Designing an antibody Fv against AF_0905

The target was the UPF0292 protein AF_0905 from Archaeoglobus fulgidus.

Target sequence: MEDYKPFFEAIDELKEKSENGWVVVVEGKKDVRSLRAIGVSGEIVVFTGYASTADTLKDRKVIILTDSDAKGMEIEKGLVEALKTYGKIPDVEIKRKIFSNVRKEISKVEEISAFYEKISGIEL

Starting heavy and light chains, each numbered sequentially: VH: EVQLVQSGAEVKKPGSSVKVSCKASGGTFSDYAISWVRQAPGQGLEWMGRIIPIFGDANYAQKFQGRVTITADESTSTAYMELSSLRSEDTAVYYCARESYTYGSRYYFDYWGQGTLVTVSS VL: NFMLTQPHSVSESPGKTVTISCTRSSGSIADNYVKWYQQRPGSAPTTVIYEDNQRPSGVPDRFSGSIDSSSNSASLTISGLKTEDEADYYCQSYDSSTYHWVFGGGTKLTVL

Predicted starting complex, target first:
């Protein structure tokens, strides 16, 4: 087995934070479906615009989980900036931990559930 | 309702510059990226670049790098595209377009300005 | 860093079905979502397909999109052609290597 331990640890951290009131921001409904399939149980918000999404989340603990590609990084950067106006610092490190060791295989959040199933052997 | 209203047609000399405005209404200006797309007579659509107004960064197609500047003014909900060192081949209709982030969809241009004809002639 | 190639023109009779292709020159067509725009003469483009095969509200279900990985292409299919469908059609995708949008060259659809 490839060394996917950091990937699984990052998924576990994501699930734990989600259970403890952190809101996960994603790019679309396929991402929501993927995260639910791997057991993310807390609130998931779909990005609808920089200012509007930040305003919705201004009083919340936030994890930004956009795709690990150029567009997803652009959205992350803009949302971090928008949340800064409310004095909020979102978690952007869980995304980096999830994708840093699997970037050659997947780059989109919607791919996580199928990939998790493939490398773990667990049918979701 | 969302509208993008552009400034009027312009006639320019080669070597000069043009600045086209795009005023957004009916939405939250700081939610979206604004792209600029041009279309020469009888030709296809060509993406020039975009700006994300909330942090002011612009991104340009390589063909236009060094000649195009895209800016935004959040207080007036207006984006601008300036193209310098104009040549006759820059004669085109210039469109602004808003990038959508609609729930369940990703990244298409959901609203377009009416277009601004820029004619470059001697 | 890639080009999207479309046929210059296609024509078909009212009531029939037409398919417009969009072939990606390098990398996989499946790597990024494909969008399709309709442009009537003198008008700004409007979206008819996004996310490869999704329709915005108000676009008739006779418009459909598909991806064919074996030919590295996307297709816009218009069934039950109407004279009002006569327009230019453009595909679009994102180039992740340059962070730029890429348009296809466009296809003129004539309904005869």
């Amino acid at each position: 087995m490839e060394d996917y331990k950091p990937f699984f640890e990052a998924i576990d951290e994501l699930k734990e934070k989600s259970e403890n009131g952190w809101v996960v921001v994603v790019e679309g409904k396929k991402d929501v479906r993927s995260l639910r399939a791997i057991g993310v149980s807390g609130e998931i918000v779909v990005f609808t615009g920089y200012a509007s999404t930040a305003d919705t989340l201004k009083d919340r603990k936030v994890i930004i989980l956009t795709d690990s590609d150029a567009k997803g990084m652009e959205i992350e950067k803009g949302l971090v900036e928008a949340l800064k106006t409310y004095g909020k610092i979102p978690d952007v490190e869980i995304k980096r931990k999830i994708f840093s060791n699997v970037r050659k295989e997947i780059s989109k959040v919607e791919e996580i559930s199928a990939f998790y199933e493939k490398i773990s052997g667990i049918e979701l | 309702e969302v509208q993008l209203v552009q400034s009027g047609a312009e006639v320019k000399k080669p070597g000069s510059s043009v600045k086209v405005s795009c005023k957004a209404s009916g939405g939250t200006f700081s939610d979206y990226a604004i792209s600029w797309v041009r279309q020469a007579p009888g030709q296809g659509l060509e993406w020039m670049g975009r700006i994300i107004p909330i942090f002011g960064d612009a991104n340009y197609a390589q063909k236009f790098q060094g000649r195009v500047t895209i800016t935004a003014d959040e207080s007036t909900s207006t984006a601008y595209m300036e193209l310098s060192s104009l040549r006759s081949e820059d004669t085109a209709v210039y469109y602004c377009a808003r990038e959508s982030y609609t729930y369940g969809s990703r990244y298409y241009f959901d609203y377009w300005g009416q277009g601004t004809l820029v004619t470059v002639s001697s | 860093n890639f080009m999207l190639t479309q046929p210059h023109s296609v024509s078909e009779s009212p009531g029939k079905t037409v398919t417009i292709s969009c072939t990606r020159s390098s990398g996989s067509i499946a790597d990024n979502y494909v969008k399709w725009y309709q442009q009537r003469p003198g008008s700004a483009p409007t979206t008819v397909i996004y996310e490869d095969n999704q329709r915005p509200s108000g676009v008739p279900d006779r418009f459909s999109g598909s991806i064919d990985s074996s030919s590295n292409s996307a297709s816009l299919t218009i069934s039950g052609l109407k004279t009002e469908d006569e327009a230019d059609y453009y595909c679009q995708s994102y180039d992740s290597s340059t962070y730029h949008w890429v348009f296809g060259g466009g296809t003129k659809l004539t309904v005869l």

Every structure and binding outcome here was predicted by computation, and none was measured.

1. The first round swapped heavy glycine 104 to glutamate, in CDR-H3. The starting binder could not be placed reliably on the target, so the glycine's contacts were unknown. Following this swap, the binder was predicted to bind about as strongly as before. Its placement remained uncertain, and the starting design stayed as the parent sequence, the base for further swaps.

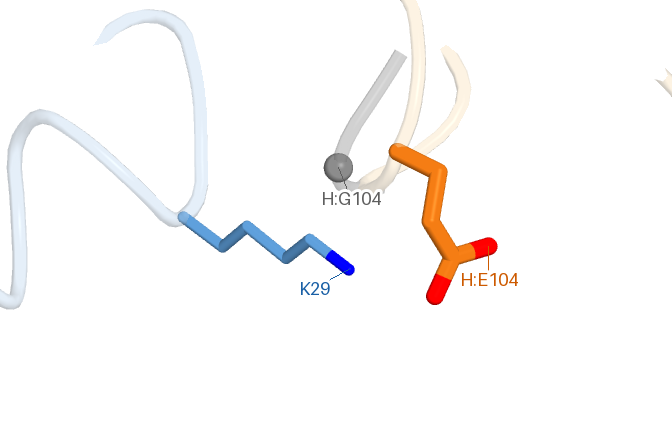
Heavy glycine 104 to glutamate near target Lys29, with the old residue gray, the new one orange and the target blue. Throughout, dashed lines are the polar contacts of just the one model drawn; the text follows the consensus of the predictions, so the two can differ.

2. Next came heavy arginine 106 to glycine, also in CDR-H3 and also without known contacts. The binder with this swap underperformed the parent sequence in the prediction and was dropped. Glycine may have made the loop too flexible, but there was no dependable structure to check.

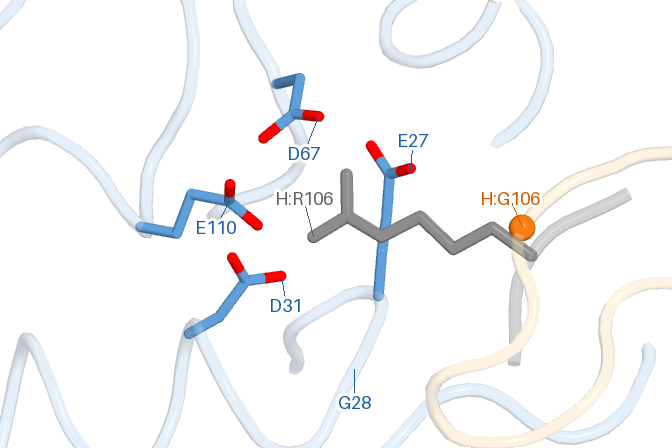
Heavy arginine 106 to glycine, with target Glu27, Asp31, Asp67 and Glu110.

3. This round paired heavy arginine 106 to glycine with heavy tyrosine 103 to arginine, again with the old contacts unknown. With both swaps, predicted binding held steady, and the parent sequence stayed. Heavy Arg103 apparently offset the cost of the glycine, though the modelled complex was too uncertain to show how.

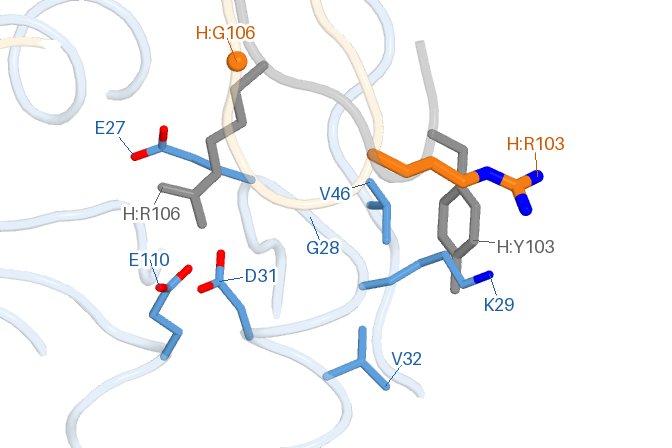
Heavy arginine 106 to glycine and tyrosine 103 to arginine, with target Glu27, Lys29, Asp31 and Glu110.

4. Three CDR-H3 neighbours without established contacts changed together: heavy threonine 102 to tyrosine, tyrosine 103 to aspartate and glycine 104 to lysine. Predicted binding strength for this variant was far higher than for the parent sequence, which it replaced. The binder now had a credible placement, with heavy Tyr102 against target Thr48, in a loop, while heavy Asp103 and Lys104 made no lasting contact. The trio may have reshaped CDR-H3, but no single swap could be credited.

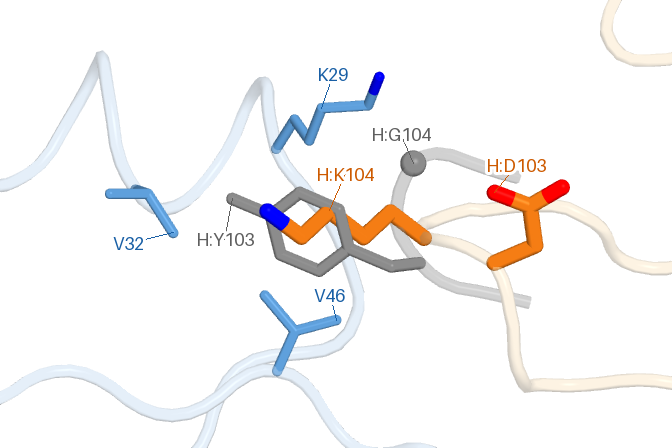
Heavy glycine 104 to lysine and tyrosine 103 to aspartate, with target Lys29, Val32 and Val46.

5. The next swaps were heavy aspartate 57 to glutamate, in CDR-H2, and heavy serine 105 to arginine, in CDR-H3. The aspartate had no consistent partner, and the serine grazed target Lys29. Following these swaps, the binder was predicted to bind far more weakly, and both were discarded. Heavy Glu57 formed a salt bridge with target Lys77, but heavy Arg105 pressed against target Lys30, and heavy Arg50 came near target Lys71. Repulsion between positive charges may have contributed, as may the loss of heavy Tyr107's hydrogen bond to target Glu27.

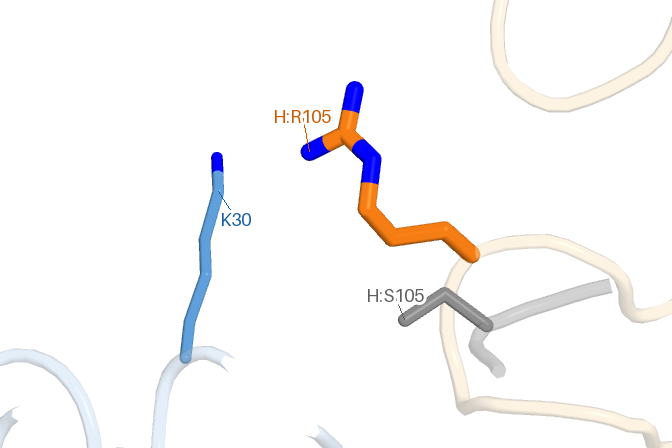
Heavy serine 105 to arginine beside target Lys30, with the old binder overlaid on the new pose.

6. Heavy arginine 50 to lysine altered a CDR-H2 residue that formed a salt bridge with target Glu74, on a helix. The binder with this swap fell short of the parent sequence in predicted binding and was set aside. The lysine kept the bridge but sat near target Lys71, and heavy Asp31 lost a hydrogen bond to the backbone of target Tyr50. Although heavy Glu99 gained a bridge to target Lys71, arginine's longer reach and more diffuse charge probably suited this spot better.

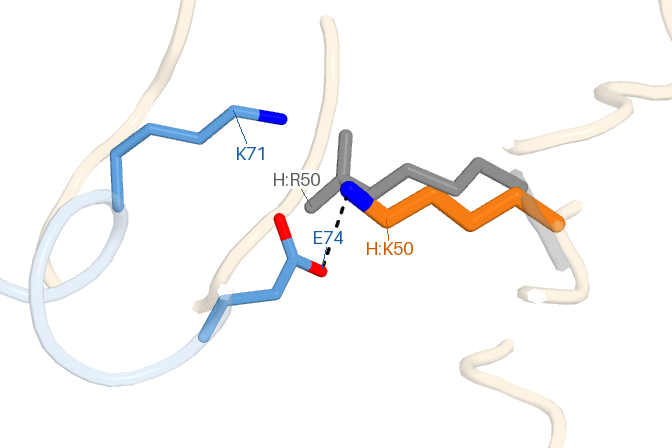
Heavy arginine 50 to lysine, with target Lys71 and Glu74.

7. This round combined heavy phenylalanine 55 to tyrosine, arginine 106 to aspartate and tyrosine 107 to tryptophan. The phenylalanine, in CDR-H2, lay against target Gly78 and Glu81, the arginine had no regular partner, and heavy Tyr107 hydrogen-bonded to target Glu27. With these swaps, computed binding was about unchanged, so none was kept. Heavy Tyr55 rested on target Lys77 and Glu81, heavy Trp107 met target Phe47 and Tyr50, and heavy Asp106 found no partner. The new aromatic packing may have balanced the contacts given up.

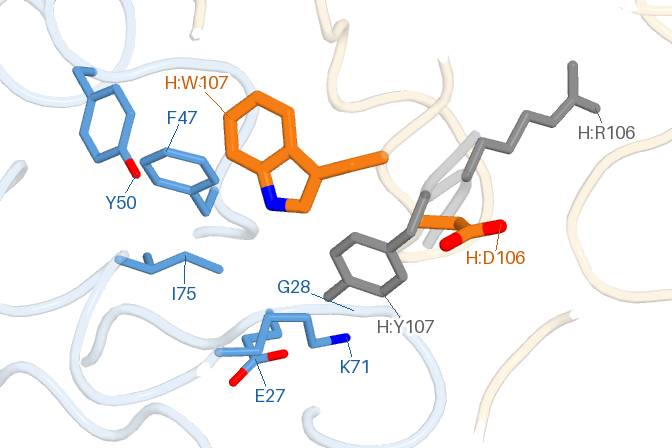
Heavy tyrosine 107 to tryptophan and arginine 106 to aspartate, with target Glu27, Phe47, Tyr50 and Lys71.

8. Then came heavy aspartate 103 to arginine, lysine 104 to aspartate and arginine 106 to glycine, all at positions without lasting target contact. Modelled binding strength for this variant was far lower than for the parent sequence, which stayed. Of the three, only heavy Asp104 engaged the target, at Gly28 and Lys29, while the light chain lost hydrogen bonds to target Lys30, Ala70 and Lys108. The altered loop may have shifted how the whole antibody sat.

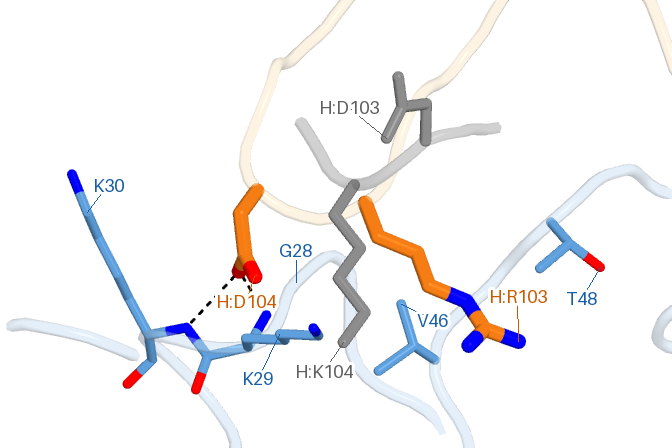
Heavy lysine 104 to aspartate and aspartate 103 to arginine near target Gly28, Lys29 and Lys30, with the old binder overlaid on the new pose.

9. Heavy lysine 104 to serine, serine 105 to arginine and arginine 106 to glycine came as a set. Among the old residues, only heavy Ser105 brushed the target, at Lys29. Following these swaps, the binder was expected to bind much more weakly, and they were dropped. It could no longer be placed reliably, so contacts offered no explanation, though heavy Arg105 and Gly106 had each appeared in earlier setbacks.

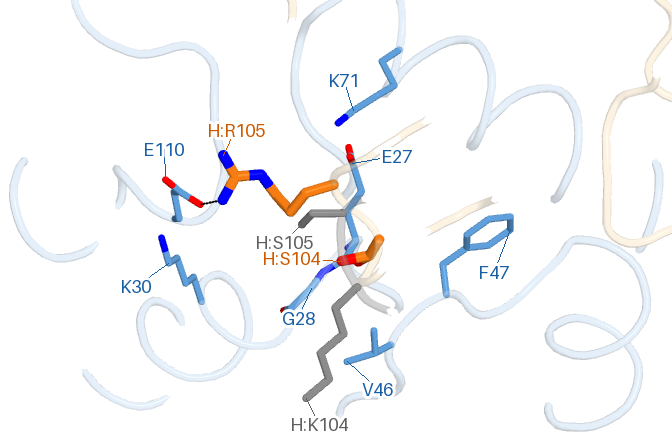
Heavy lysine 104 to serine and serine 105 to arginine near target Glu27, Lys30 and Lys71, with the old binder overlaid on the new pose.

10. This round swapped heavy alanine 33 to histidine, in CDR-H1, along with heavy phenylalanine 55 to tyrosine, lysine 104 to glycine and arginine 106 to aspartate. Only the phenylalanine had regular contacts, with target Gly78 and Glu81. The binder with these swaps was predicted to outbind the parent sequence and took its place. Heavy His33 packed against target Tyr50 and hydrogen-bonded to it, heavy Tyr55 covered target Lys77, Gly78 and Glu81, and heavy Gly104 skimmed the surface. Heavy Asp106 and Asp57 formed salt bridges with target Lys71 and Lys77, respectively, and heavy Asn59 hydrogen-bonded to target Glu74. Better charge matching along this helix and the added ring contact plausibly helped, although no swap was tested alone.

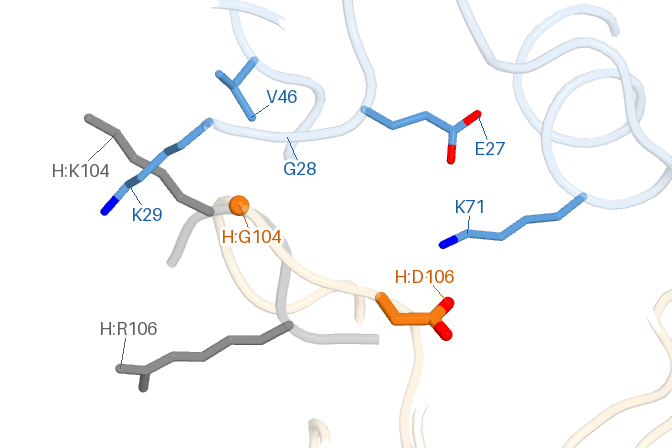
Heavy lysine 104 to glycine and arginine 106 to aspartate, with target Glu27, Lys29, Val46 and Lys71.

11. Heavy aspartate 103 to methionine replaced a residue in faint contact with target Val46, Phe47 and Thr48. With this swap, predicted binding held steady, and the aspartate stayed. The methionine settled against target Val46 and Thr48, suggesting that extra nonpolar contact here was worth little.

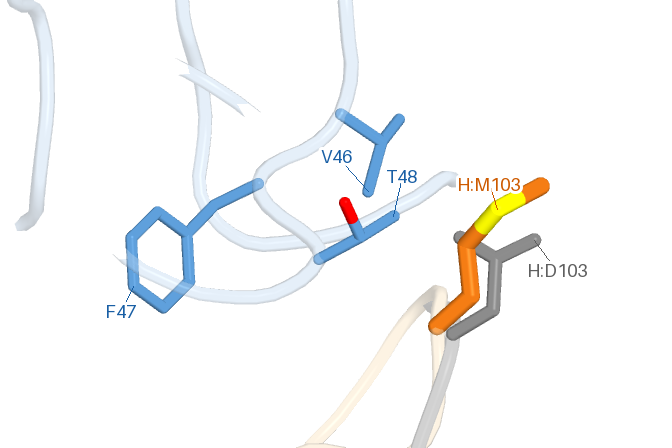
Heavy aspartate 103 to methionine, with target Val46, Phe47 and Thr48.

12. Next were heavy aspartate 57 to glutamate, serine 100 to glycine and serine 105 to arginine. The aspartate bridged to target Lys77, heavy Ser100 had no stable contact, and heavy Ser105 grazed target Glu27 and Lys71. Computed binding strength for this variant was lower than for the parent sequence, which was retained. Heavy Glu57 preserved the bridge, while the other new residues found no partners. Heavy Arg50 again approached target Lys71, and heavy Asn59 lost its bond to target Glu74, so the cost may have been indirect.

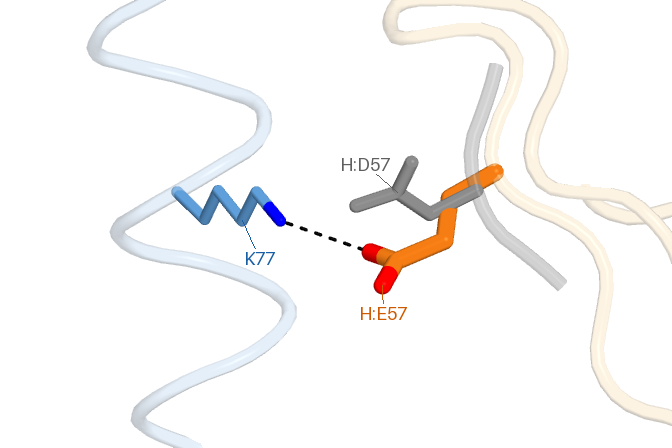
Heavy aspartate 57 to glutamate, with target Lys77.

13. Light asparagine 32 to aspartate changed a CDR-L1 residue with no persistent target contact. Following this swap, the binder was predicted to bind more weakly, and the asparagine stayed. The aspartate made no lasting contact either, but heavy-chain contacts rearranged, and the bridge from heavy Asp106 to target Lys71 disappeared. That loss may have mattered, though the contacts did not explain how the swap caused it.

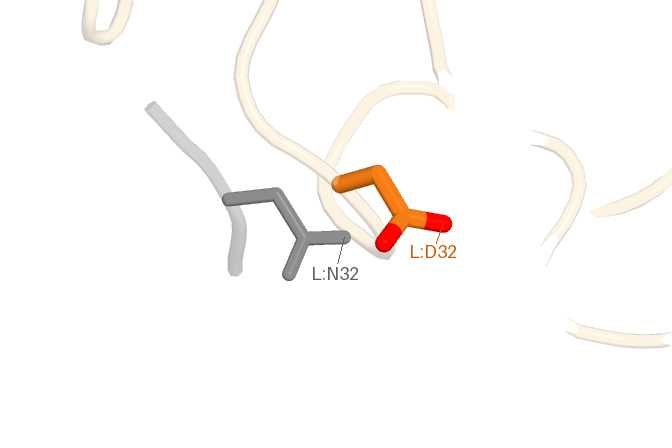
Light asparagine 32 to aspartate, with no target residue near enough to draw.

14. This round joined heavy aspartate 103 to serine with heavy tyrosine 107 to tryptophan. The aspartate lightly touched target Val46, Phe47 and Thr48, and the tyrosine lay against target Phe47 and Ile75. The binder with this pair was predicted to outbind the parent sequence, and both swaps were kept. Heavy Ser103 had no regular partner, while heavy Trp107 rested on target Phe47 and Tyr50. The larger ring probably suited that aromatic patch, but it had made the same contacts in round 7 without a net gain, so the credit belonged to the pair.

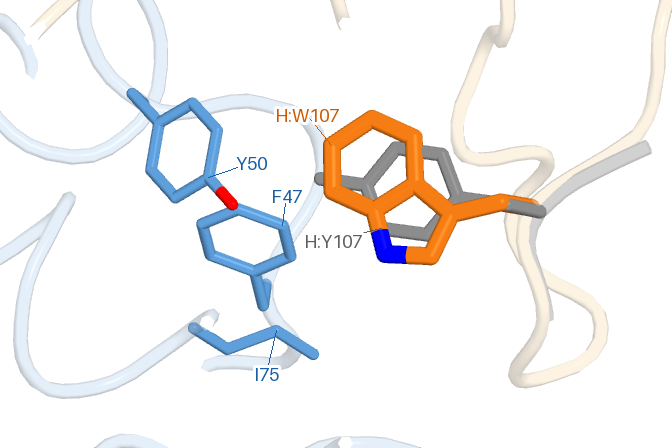
Heavy tyrosine 107 to tryptophan, with target Phe47, Tyr50 and Ile75.

Round 14 gave the best design overall, with a confidently modelled interface and far stronger predicted binding than the start. Its new residues were heavy His33, Tyr55, Tyr102, Ser103, Asp106 and Trp107.

Final sequences: VH: EVQLVQSGAEVKKPGSSVKVSCKASGGTFSDYHISWVRQAPGQGLEWMGRIIPIYGDANYAQKFQGRVTITADESTSTAYMELSSLRSEDTAVYYCARESYYSGSDWYFDYWGQGTLVTVSS VL: NFMLTQPHSVSESPGKTVTISCTRSSGSIADNYVKWYQQRPGSAPTTVIYEDNQRPSGVPDRFSGSIDSSSNSASLTISGLKTEDEADYYCQSYDSSTYHWVFGGGTKLTVL

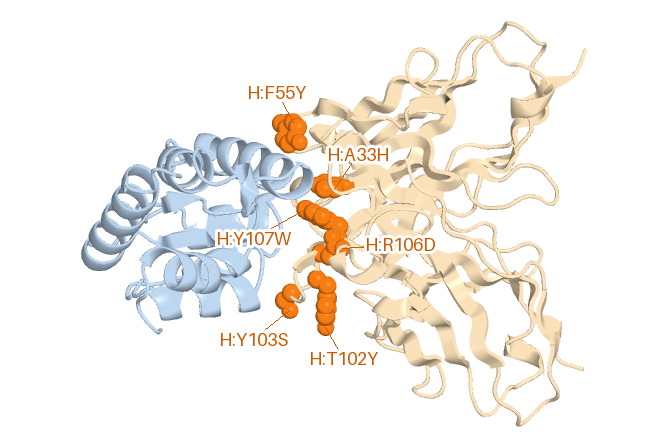
The whole final complex, with the target pale blue, the binder pale orange and side chains that differ from the start as orange spheres.

What did this target want? The predictions favored rings around target Phe47 and Tyr50, supplied by heavy His33, Tyr101 and Trp107, with heavy Asp31 hydrogen-bonding to the target backbone from Tyr50 to Ser52. Along the target helix from Ala70 to Ala82, they favored nonpolar or aromatic packing from heavy Ile52, Ile54 and Tyr55 and light Tyr99. They also favored complementary polar partners there: heavy Asp106 for target Lys71, heavy Asp57 for target Lys77, and heavy Arg50 and Asn59 for target Glu74.

The predictions disfavored lysine at heavy 50, glycine at heavy 106 and aspartate at light 32, each costly on its own. They also argued against arginine at heavy 105, though it was only tried in combinations, and against crowding positive charge near target Lys30 or Lys71.